Biochemist: The target is a tRNA methyltransferase from Vulcanibacillus modesticaldus: MNSKLNPITRKFVNQRINTITPAELINLANQYHIPLSIEEAVNIIRILRKEKINIANKHQIMRLIKKIEKVVPPKTFKKIINLLKQF

The starting nanobody, numbered sequentially, is: QVQLQESGGGLEQAGDSLRLSCAASGLTLSLYDMGWFRQAPGKEREFVAYISNGGSFTYYTNSVKGRFTISRDNAKNTVYLQMNSLKPEDTAVYYCARPRNALLFSPESTPDYWGQGTQVTVSS

Folding the sequences together gives this model.
């Protein structure tokens, strides 16, 4: 996966991540074999909705990842990190 | 076995409307983001429209914005493309497709699965 997205893809991904719902997150995560409970998905979305996200802002993304670590089990968090390393 | 089957294509005049359907078997569409692509004669396949698995997000290529609407009916396991104000430039084979990954790939990226396509021809 290219870690630097072209402008069109970046715009699309930013729009998607700023609108994704807990149910959509659960479905997406299952596609990557990362099962999320409803409570975990809701907690992740609450974190994501507190600010407008720009995936090109590495500092913002790292801070959000640290917050997400606190609301999912360690095994789940490891799977999320392994997935994100592919970018 | 996953199968996507498009239908509803045909010969139309400019200004007409047409609705395409994409029915799936072997795949529960409500779990996936879905899209429409098209391929005009002599051209590369191009992205047309995208819809998220819950329907909360849609995205369109510029040439169809305001004219085309993607939708889904999860109870029927079907995705639709409503095409209004058709133009000769819309002439193409239209494909229903499942994108690889809505959060990690361009909506224009090669999808996991394709339908067989349905021909739309628009005369002036």
């Amino acid at each position: 996966m290219n870690s630097k997205l072209n402008p069109i893809t970046r715009k699309f991904v930013n729009q998607r991540i700023n609108t994704i719902t807990p149910a959509e997150l659960i479905n997406l995560a299952n596609q990557y074999h990362i099962p999320l409970s409803i409570e975990e998905a809701v907690n992740i979305i609450r974190i994501l909705r507190k600010e407008k996200i720009n995936i090109a802002n590495k500092h913002q993304i790292m801070r959000l990842i640290k917050k997400i670590e606190k609301v999912v089990p360690p095994k789940t968090f490891k799977k999320i990190i392994n997935l994100l390393k592919q970018f | 076995q996953v199968q996507l089957q498009e239908s509803g294509g045909g010969l139309e005049q400019a200004g007409d409307s047409l609705r395409l359907s994409c029915a799936a078997s072997g795949l529960t569409l409500s779990l996936y983001d879905m899209g429409w692509f098209r391929q005009a004669p002599g051209k590369e396949r191009e992205f047309v429209a995208y819809i998220s698995n819950g329907g909360s997000f849609t995205y369109y290529t510029n040439s169809v914005k305001g004219r085309f609407t993607i939708s889904r009916d999860n109870a029927k396991n079907t995705v639709y493309l409503q095409m209004n104000s058709l133009k000769p430039e819309d002439t193409a084979v239209y494909y229903c497709a499942r994108p690889r990954n809505a959060l990690l790939f361009s909506p224009e990226s090669t999808p996991d699965y394709w339908g067989q396509g349905t021909q739309v021809t628009v005369s002036s």

Structural biologist: Every structure and binding outcome here is computed rather than measured.

Biochemist: What does S56R+F105M do to the nanobody?

Structural biologist: Ser56 in CDR2 hydrogen-bonds to target Glu24, and Phe105 in CDR3 rests against target Met1. The pair is expected to reduce affinity. No reliable pose emerges, so neither edit can be singled out.

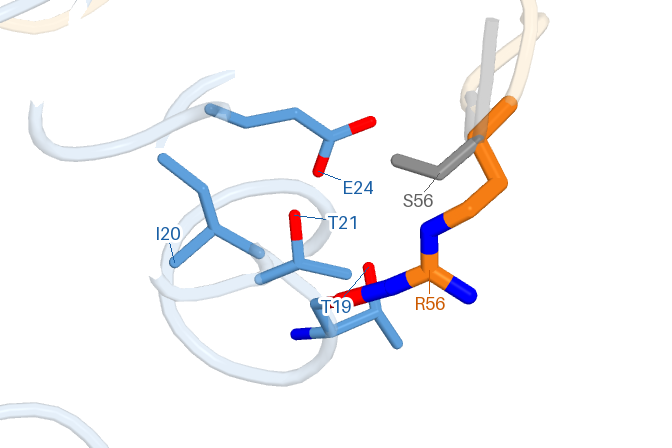
S56R near target Thr19 and Glu24, with the old side chain gray, the new one orange and target residues blue. In every panel, a dashed line is a polar contact in that particular model; some don't hold up in repeat predictions, and the text doesn't count them.

Biochemist: What about N53R+N101F?

Structural biologist: Asn53 in CDR2 lies against target Glu24 and hydrogen-bonds to Asn27, while Asn101 in CDR3 bonds to target Tyr32. This design is predicted to bind more weakly. Its placement is uncertain, but larger side chains may not fit these polar sites.

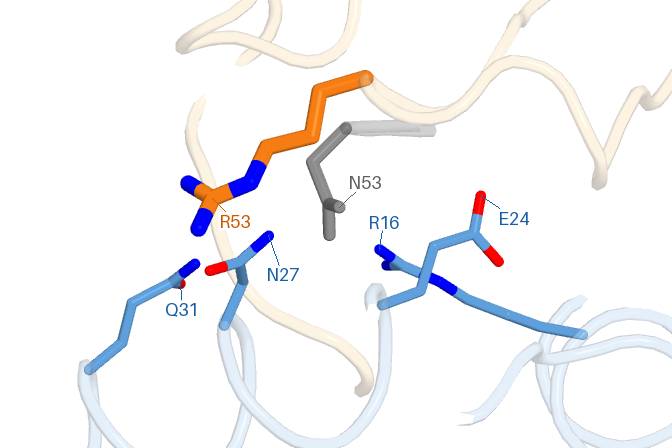
N53R near target Glu24 and Asn27.

Biochemist: And D33G+L103F?

Structural biologist: Asp33 in CDR1 forms a salt bridge with target Arg16, and Leu103 in CDR3 contacts target Arg16 and Leu28. The edits are expected to hurt. There is no dependable pose, though glycine necessarily gives up the charge pairing.

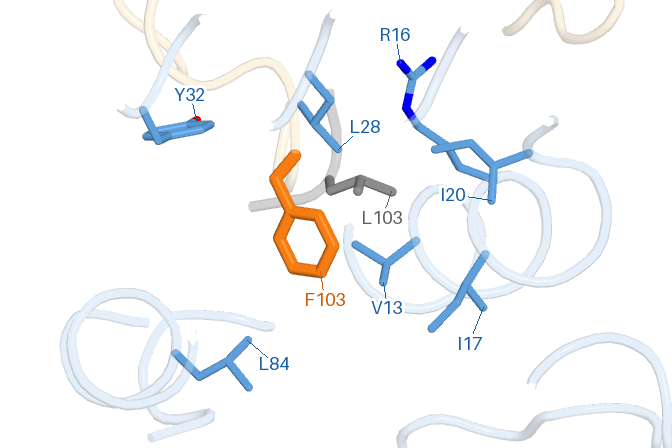
L103F near target Arg16, Leu28 and Tyr32.

Biochemist: How does L31N+Y59F fare?

Structural biologist: The backbone of Leu31 in CDR1 bonds to target Gln31, and Tyr59 in CDR2 sits against target Phe12. This is expected to be a stronger binder and becomes the parent sequence. Asn31 makes no lasting contact, but Phe59 reaches target Ile8, Lys11, Phe12 and Gln15. Dropping the hydroxyl may let the ring settle along this partly greasy helix face.

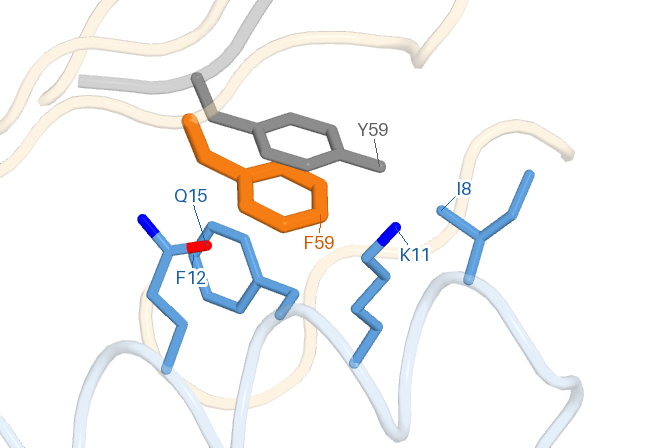
Y59F with target Ile8, Lys11, Phe12 and Gln15.

Biochemist: From there, what does N53S+F105A do?

Structural biologist: Asn53 bonds to target Asn27, and Phe105 now touches target Phe12, with a backbone bond to Thr9. The pair is expected to enhance affinity and is carried forward. Both new residues only graze the target, while binder Gly54 regains a backbone bond to Glu24 and binder Asn101 switches from Tyr32 to Arg16. Smaller side chains perhaps let the loops seat better.

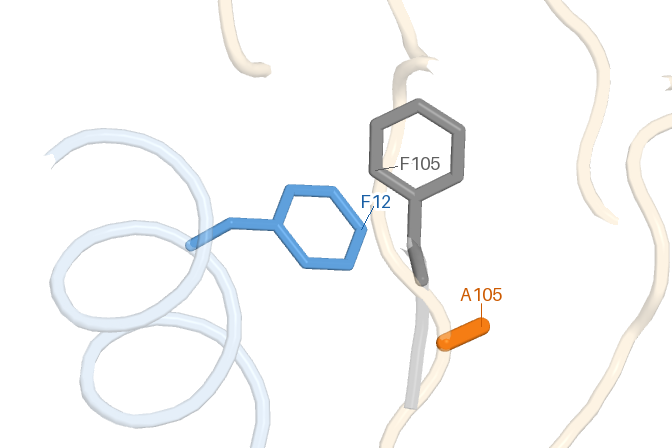
F105A near target Phe12.

Biochemist: What happens with Y50R+F57N+L104I?

Structural biologist: In CDR2, Tyr50 contacts target Phe12, and Phe57 covers Phe12, Gln15 and Arg16. Leu104 in CDR3 touches target Val13 and Phe87. The design is predicted to bind more tightly, so all three edits stay. Asn57 hydrogen-bonds to target Gln15 and Thr19, and Ile104 additionally reaches Leu5, plausibly matching polar and hydrophobic patches respectively. Arg50 still touches Phe12 but sits near the like charge of Arg16, so it may not contribute.

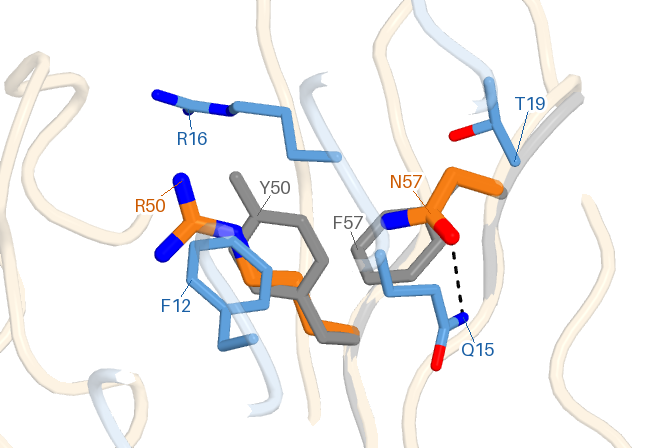
F57N and Y50R with target Phe12, Gln15, Arg16 and Thr19.

Biochemist: And G54S+E108G?

Structural biologist: Gly54 bonds to target Glu24 through its backbone, and Glu108 in CDR3 leans on target Ile8. These edits are expected to help and join the parent sequence. Ser54 adds a side-chain bond to Glu24, binder Ser53 now bonds there too, and Gly108 has no stable contact. Surrounding the carboxylate with hydroxyls is a likely reason.

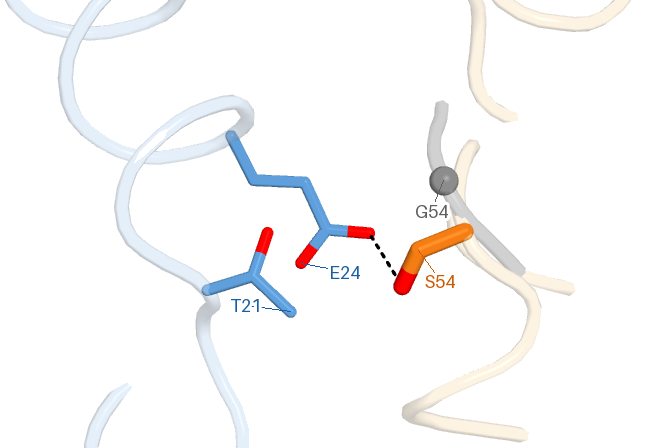
G54S near target Thr21 and Glu24.

Biochemist: What does N101K+A105N give?

Structural biologist: Asn101 now only brushes target Arg16, Asn27, Leu28 and Gln31, as Ala105 does Thr9, Phe12 and Val13. The result is expected to be a much weaker binder. No trustworthy pose results, though lysine might be repelled by Arg16.

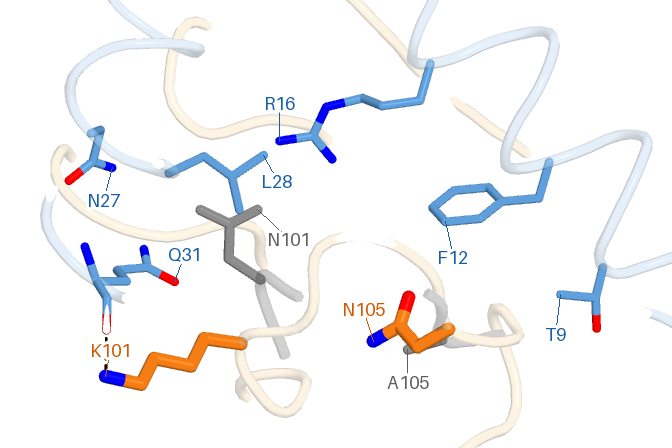
N101K and A105N near target Phe12, Arg16 and Gln31.

Biochemist: How about S56A+T58I?

Structural biologist: Ser56 bonds to target Glu24 and the Thr19 backbone, and Thr58 in CDR2 uses its own backbone to bond to target Gln15. Predicted affinity is about unchanged, so the parent sequence stays. Ile58 keeps the backbone bond, while Ala56 merely skims Thr19 and Thr21. The Ser56 hydroxyl seems dispensable, perhaps because neighbouring serines also engage Glu24.

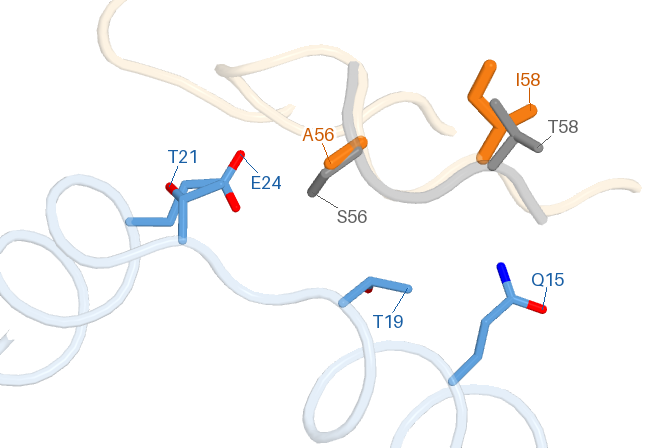
S56A and T58I near target Gln15, Thr19 and Glu24.

Biochemist: And S52H+S54V+L103Y?

Structural biologist: Ser52 in CDR2 and Ser54 both bond to target Glu24. Leu103 nestles against target Tyr32, Leu83 and Phe87, with backbone bonds to Arg16 and Tyr32. The combination is expected to reduce affinity sharply. The binder cannot be placed reliably; lost serine hydroxyls or crowding by tyrosine could be responsible.

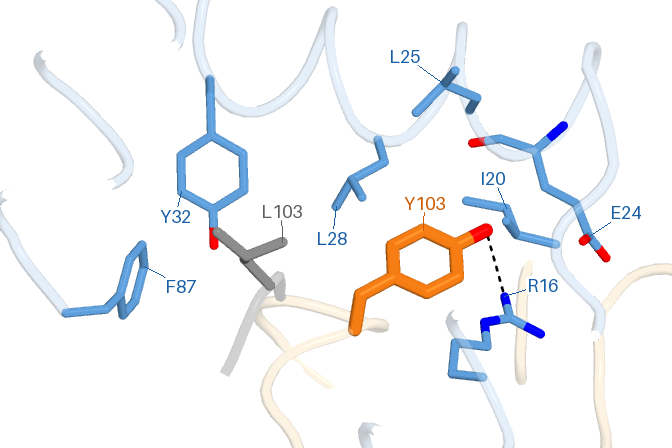
L103Y near target Arg16, Tyr32 and Phe87.

Biochemist: What about S54Q+A102Y?

Structural biologist: Ser54 holds target Glu24 through backbone and side chain, and the backbone of Ala102 in CDR3 bonds to target Arg16. This is predicted to bind about as tightly, and is not kept. Both backbone bonds survive. Gln54 lies against target Ala23 and Glu24, possibly offsetting the loss of the Ser54 hydroxyl and of Ser53's bonds.

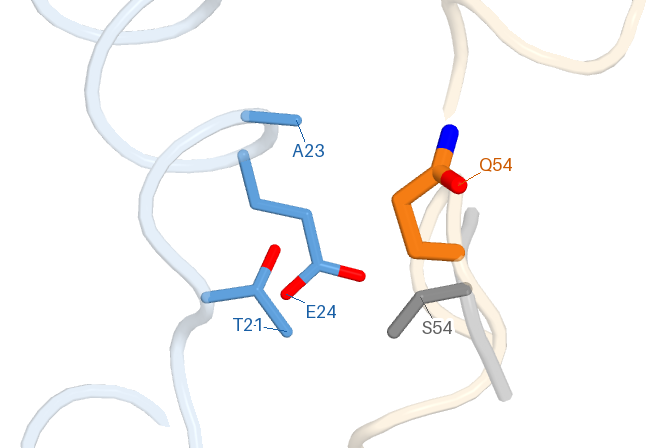
S54Q near target Ala23 and Glu24.

Biochemist: How does R50M+N57T+I104F turn out?

Structural biologist: Arg50 touches target Phe12 near Arg16, Asn57 bonds to target Gln15, and Ile104 fits against target Leu5, Val13 and Phe87. The edits are expected to hurt badly, despite removing a like charge. Without a credible pose, the cause remains open.

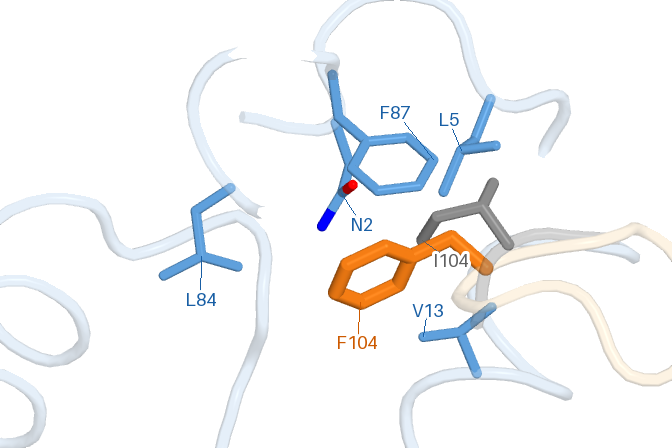
I104F with target Leu5, Val13 and Phe87.

Biochemist: And N101I+S106M?

Structural biologist: Asn101 lightly touches the area around target Arg16 and Gln31, and Ser106 in CDR3 grazes target Thr9 and Phe12. The design is predicted to bind far more weakly. Its pose is unresolved, but light contact evidently need not mean room for larger hydrophobic groups.

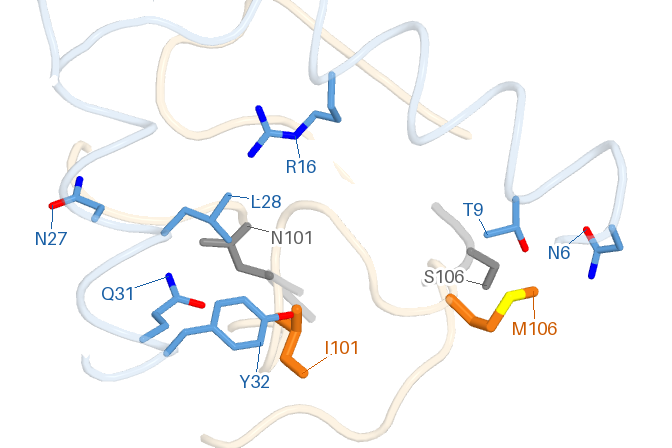
N101I and S106M near target Thr9, Arg16 and Gln31.

Biochemist: What does F59W+A102P do?

Structural biologist: Phe59 spans target Ile8, Lys11, Phe12 and Gln15, and Ala102 has its backbone bond to target Arg16. The pair is expected to reduce affinity greatly. Pro102 keeps that bond. Trp59 gains one to Gln15 but leaves Ile8 and Lys11, and binder Ser52 and Ser56 release Glu24. The larger ring may displace CDR2, though proline could also distort CDR3.

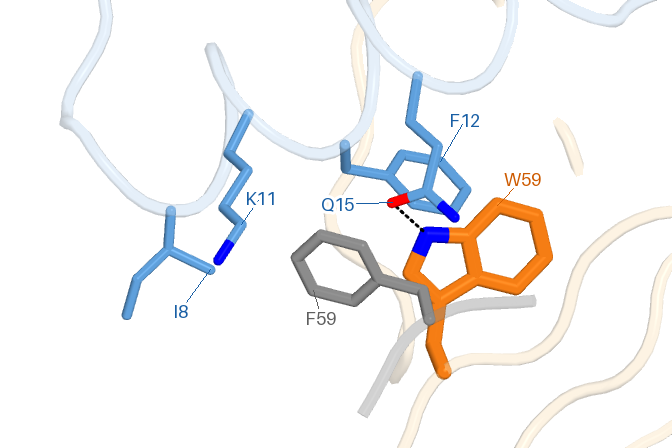
F59W with target Ile8, Lys11, Phe12 and Gln15.

Biochemist: What about N31L+N57Q?

Structural biologist: Asn31 just reaches target Asn27, and Asn57 bonds to target Gln15. This is expected to be a far weaker binder. Leu31 gains a backbone bond to Asn27, but Gln57 trades Gln15 for Thr19. Binder Ser56 loses its bonds and Phe59 leaves Ile8, so the longer amide may shift CDR2.

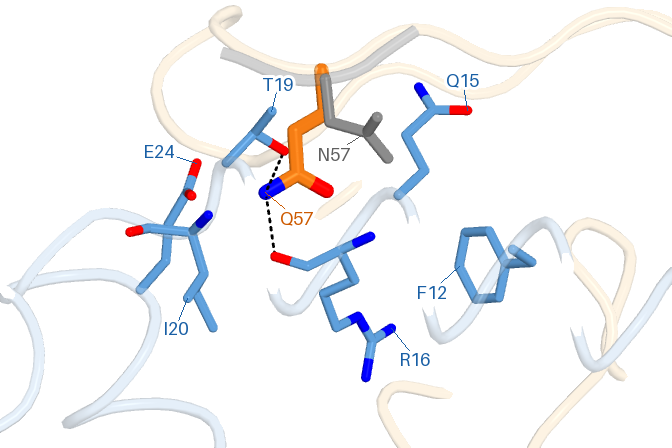
N57Q near target Gln15 and Thr19.

Biochemist: And R50N+N57Y?

Structural biologist: Arg50 rests on target Phe12, and Asn57 touches and bonds to target Gln15. These edits are expected to hurt severely. No convincing pose appears, leaving it unclear whether shortening one side chain or enlarging the other matters more.

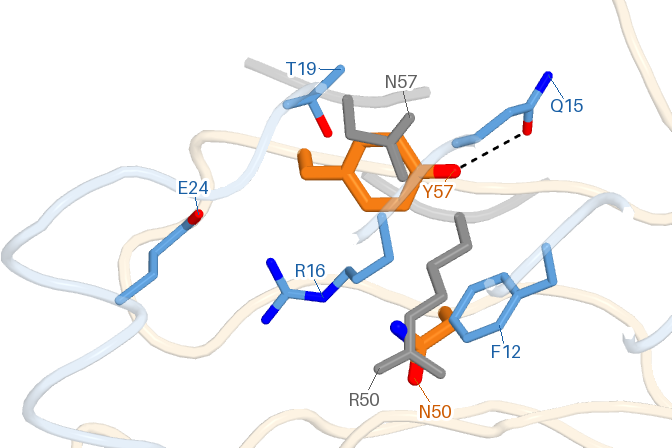
N57Y and R50N near target Phe12, Gln15 and Arg16.

Biochemist: What happens with S54G+N57F?

Structural biologist: Ser54 bonds to target Glu24, and Asn57 to target Gln15. Restoring both starting residues gives a design predicted to bind much more weakly. Phe57 covers target Phe12, Gln15, Arg16 and Thr19, and Gly54 keeps its backbone bond, but binder Ser53 lets go of Glu24. Broader packing apparently cannot replace the polar network.

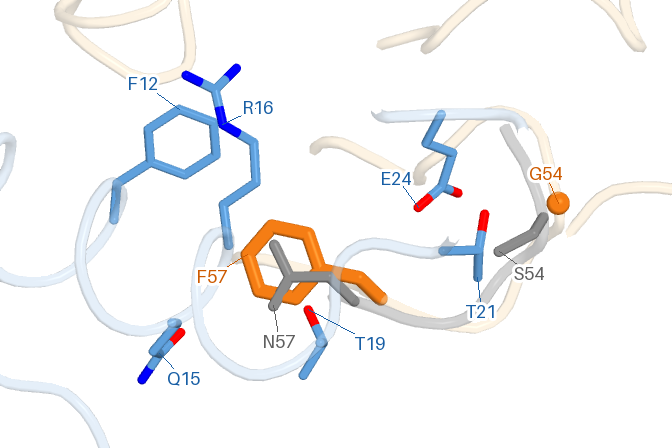
N57F and S54G near target Phe12, Gln15 and Glu24.

Biochemist: Which design is best overall?

Structural biologist: The one carrying L31N+Y50R+N53S+G54S+F57N+Y59F+L104I+F105A+E108G. It is predicted to bind far more tightly than the start, with moderate confidence in its interface.

Its sequence is: QVQLQESGGGLEQAGDSLRLSCAASGLTLSNYDMGWFRQAPGKEREFVARISSSGSNTFYTNSVKGRFTISRDNAKNTVYLQMNSLKPEDTAVYYCARPRNALIASPGSTPDYWGQGTQVTVSS

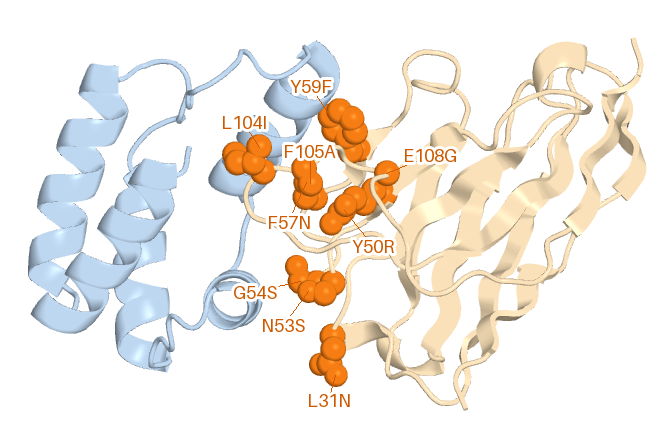
The final complex, with the target pale blue, the binder pale orange and side chains that differ from the start as orange spheres.

Biochemist: So what does this target want from a binder?

Structural biologist: The predictions favor small polar side chains in CDR2: serines at 52, 53 and 54 around target Glu24, and Asn57 at target Gln15. Hydrophobic contact comes from binder Phe59 and Pro107 on target Ile8 and Phe12, and from aliphatic Leu103 and Ile104 around target Phe87. Positions 58 and 102 bond through their backbones and tolerate some changes, while Ala56 and Gln54 also appear acceptable.

The predictions disfavor designs with aromatics at 103 or 104, tryptophan at 59, replacements for Asn57 or Asn101, or larger residues at 105 and 106. Because edits always come in groups, these preferences are inferences rather than isolated effects.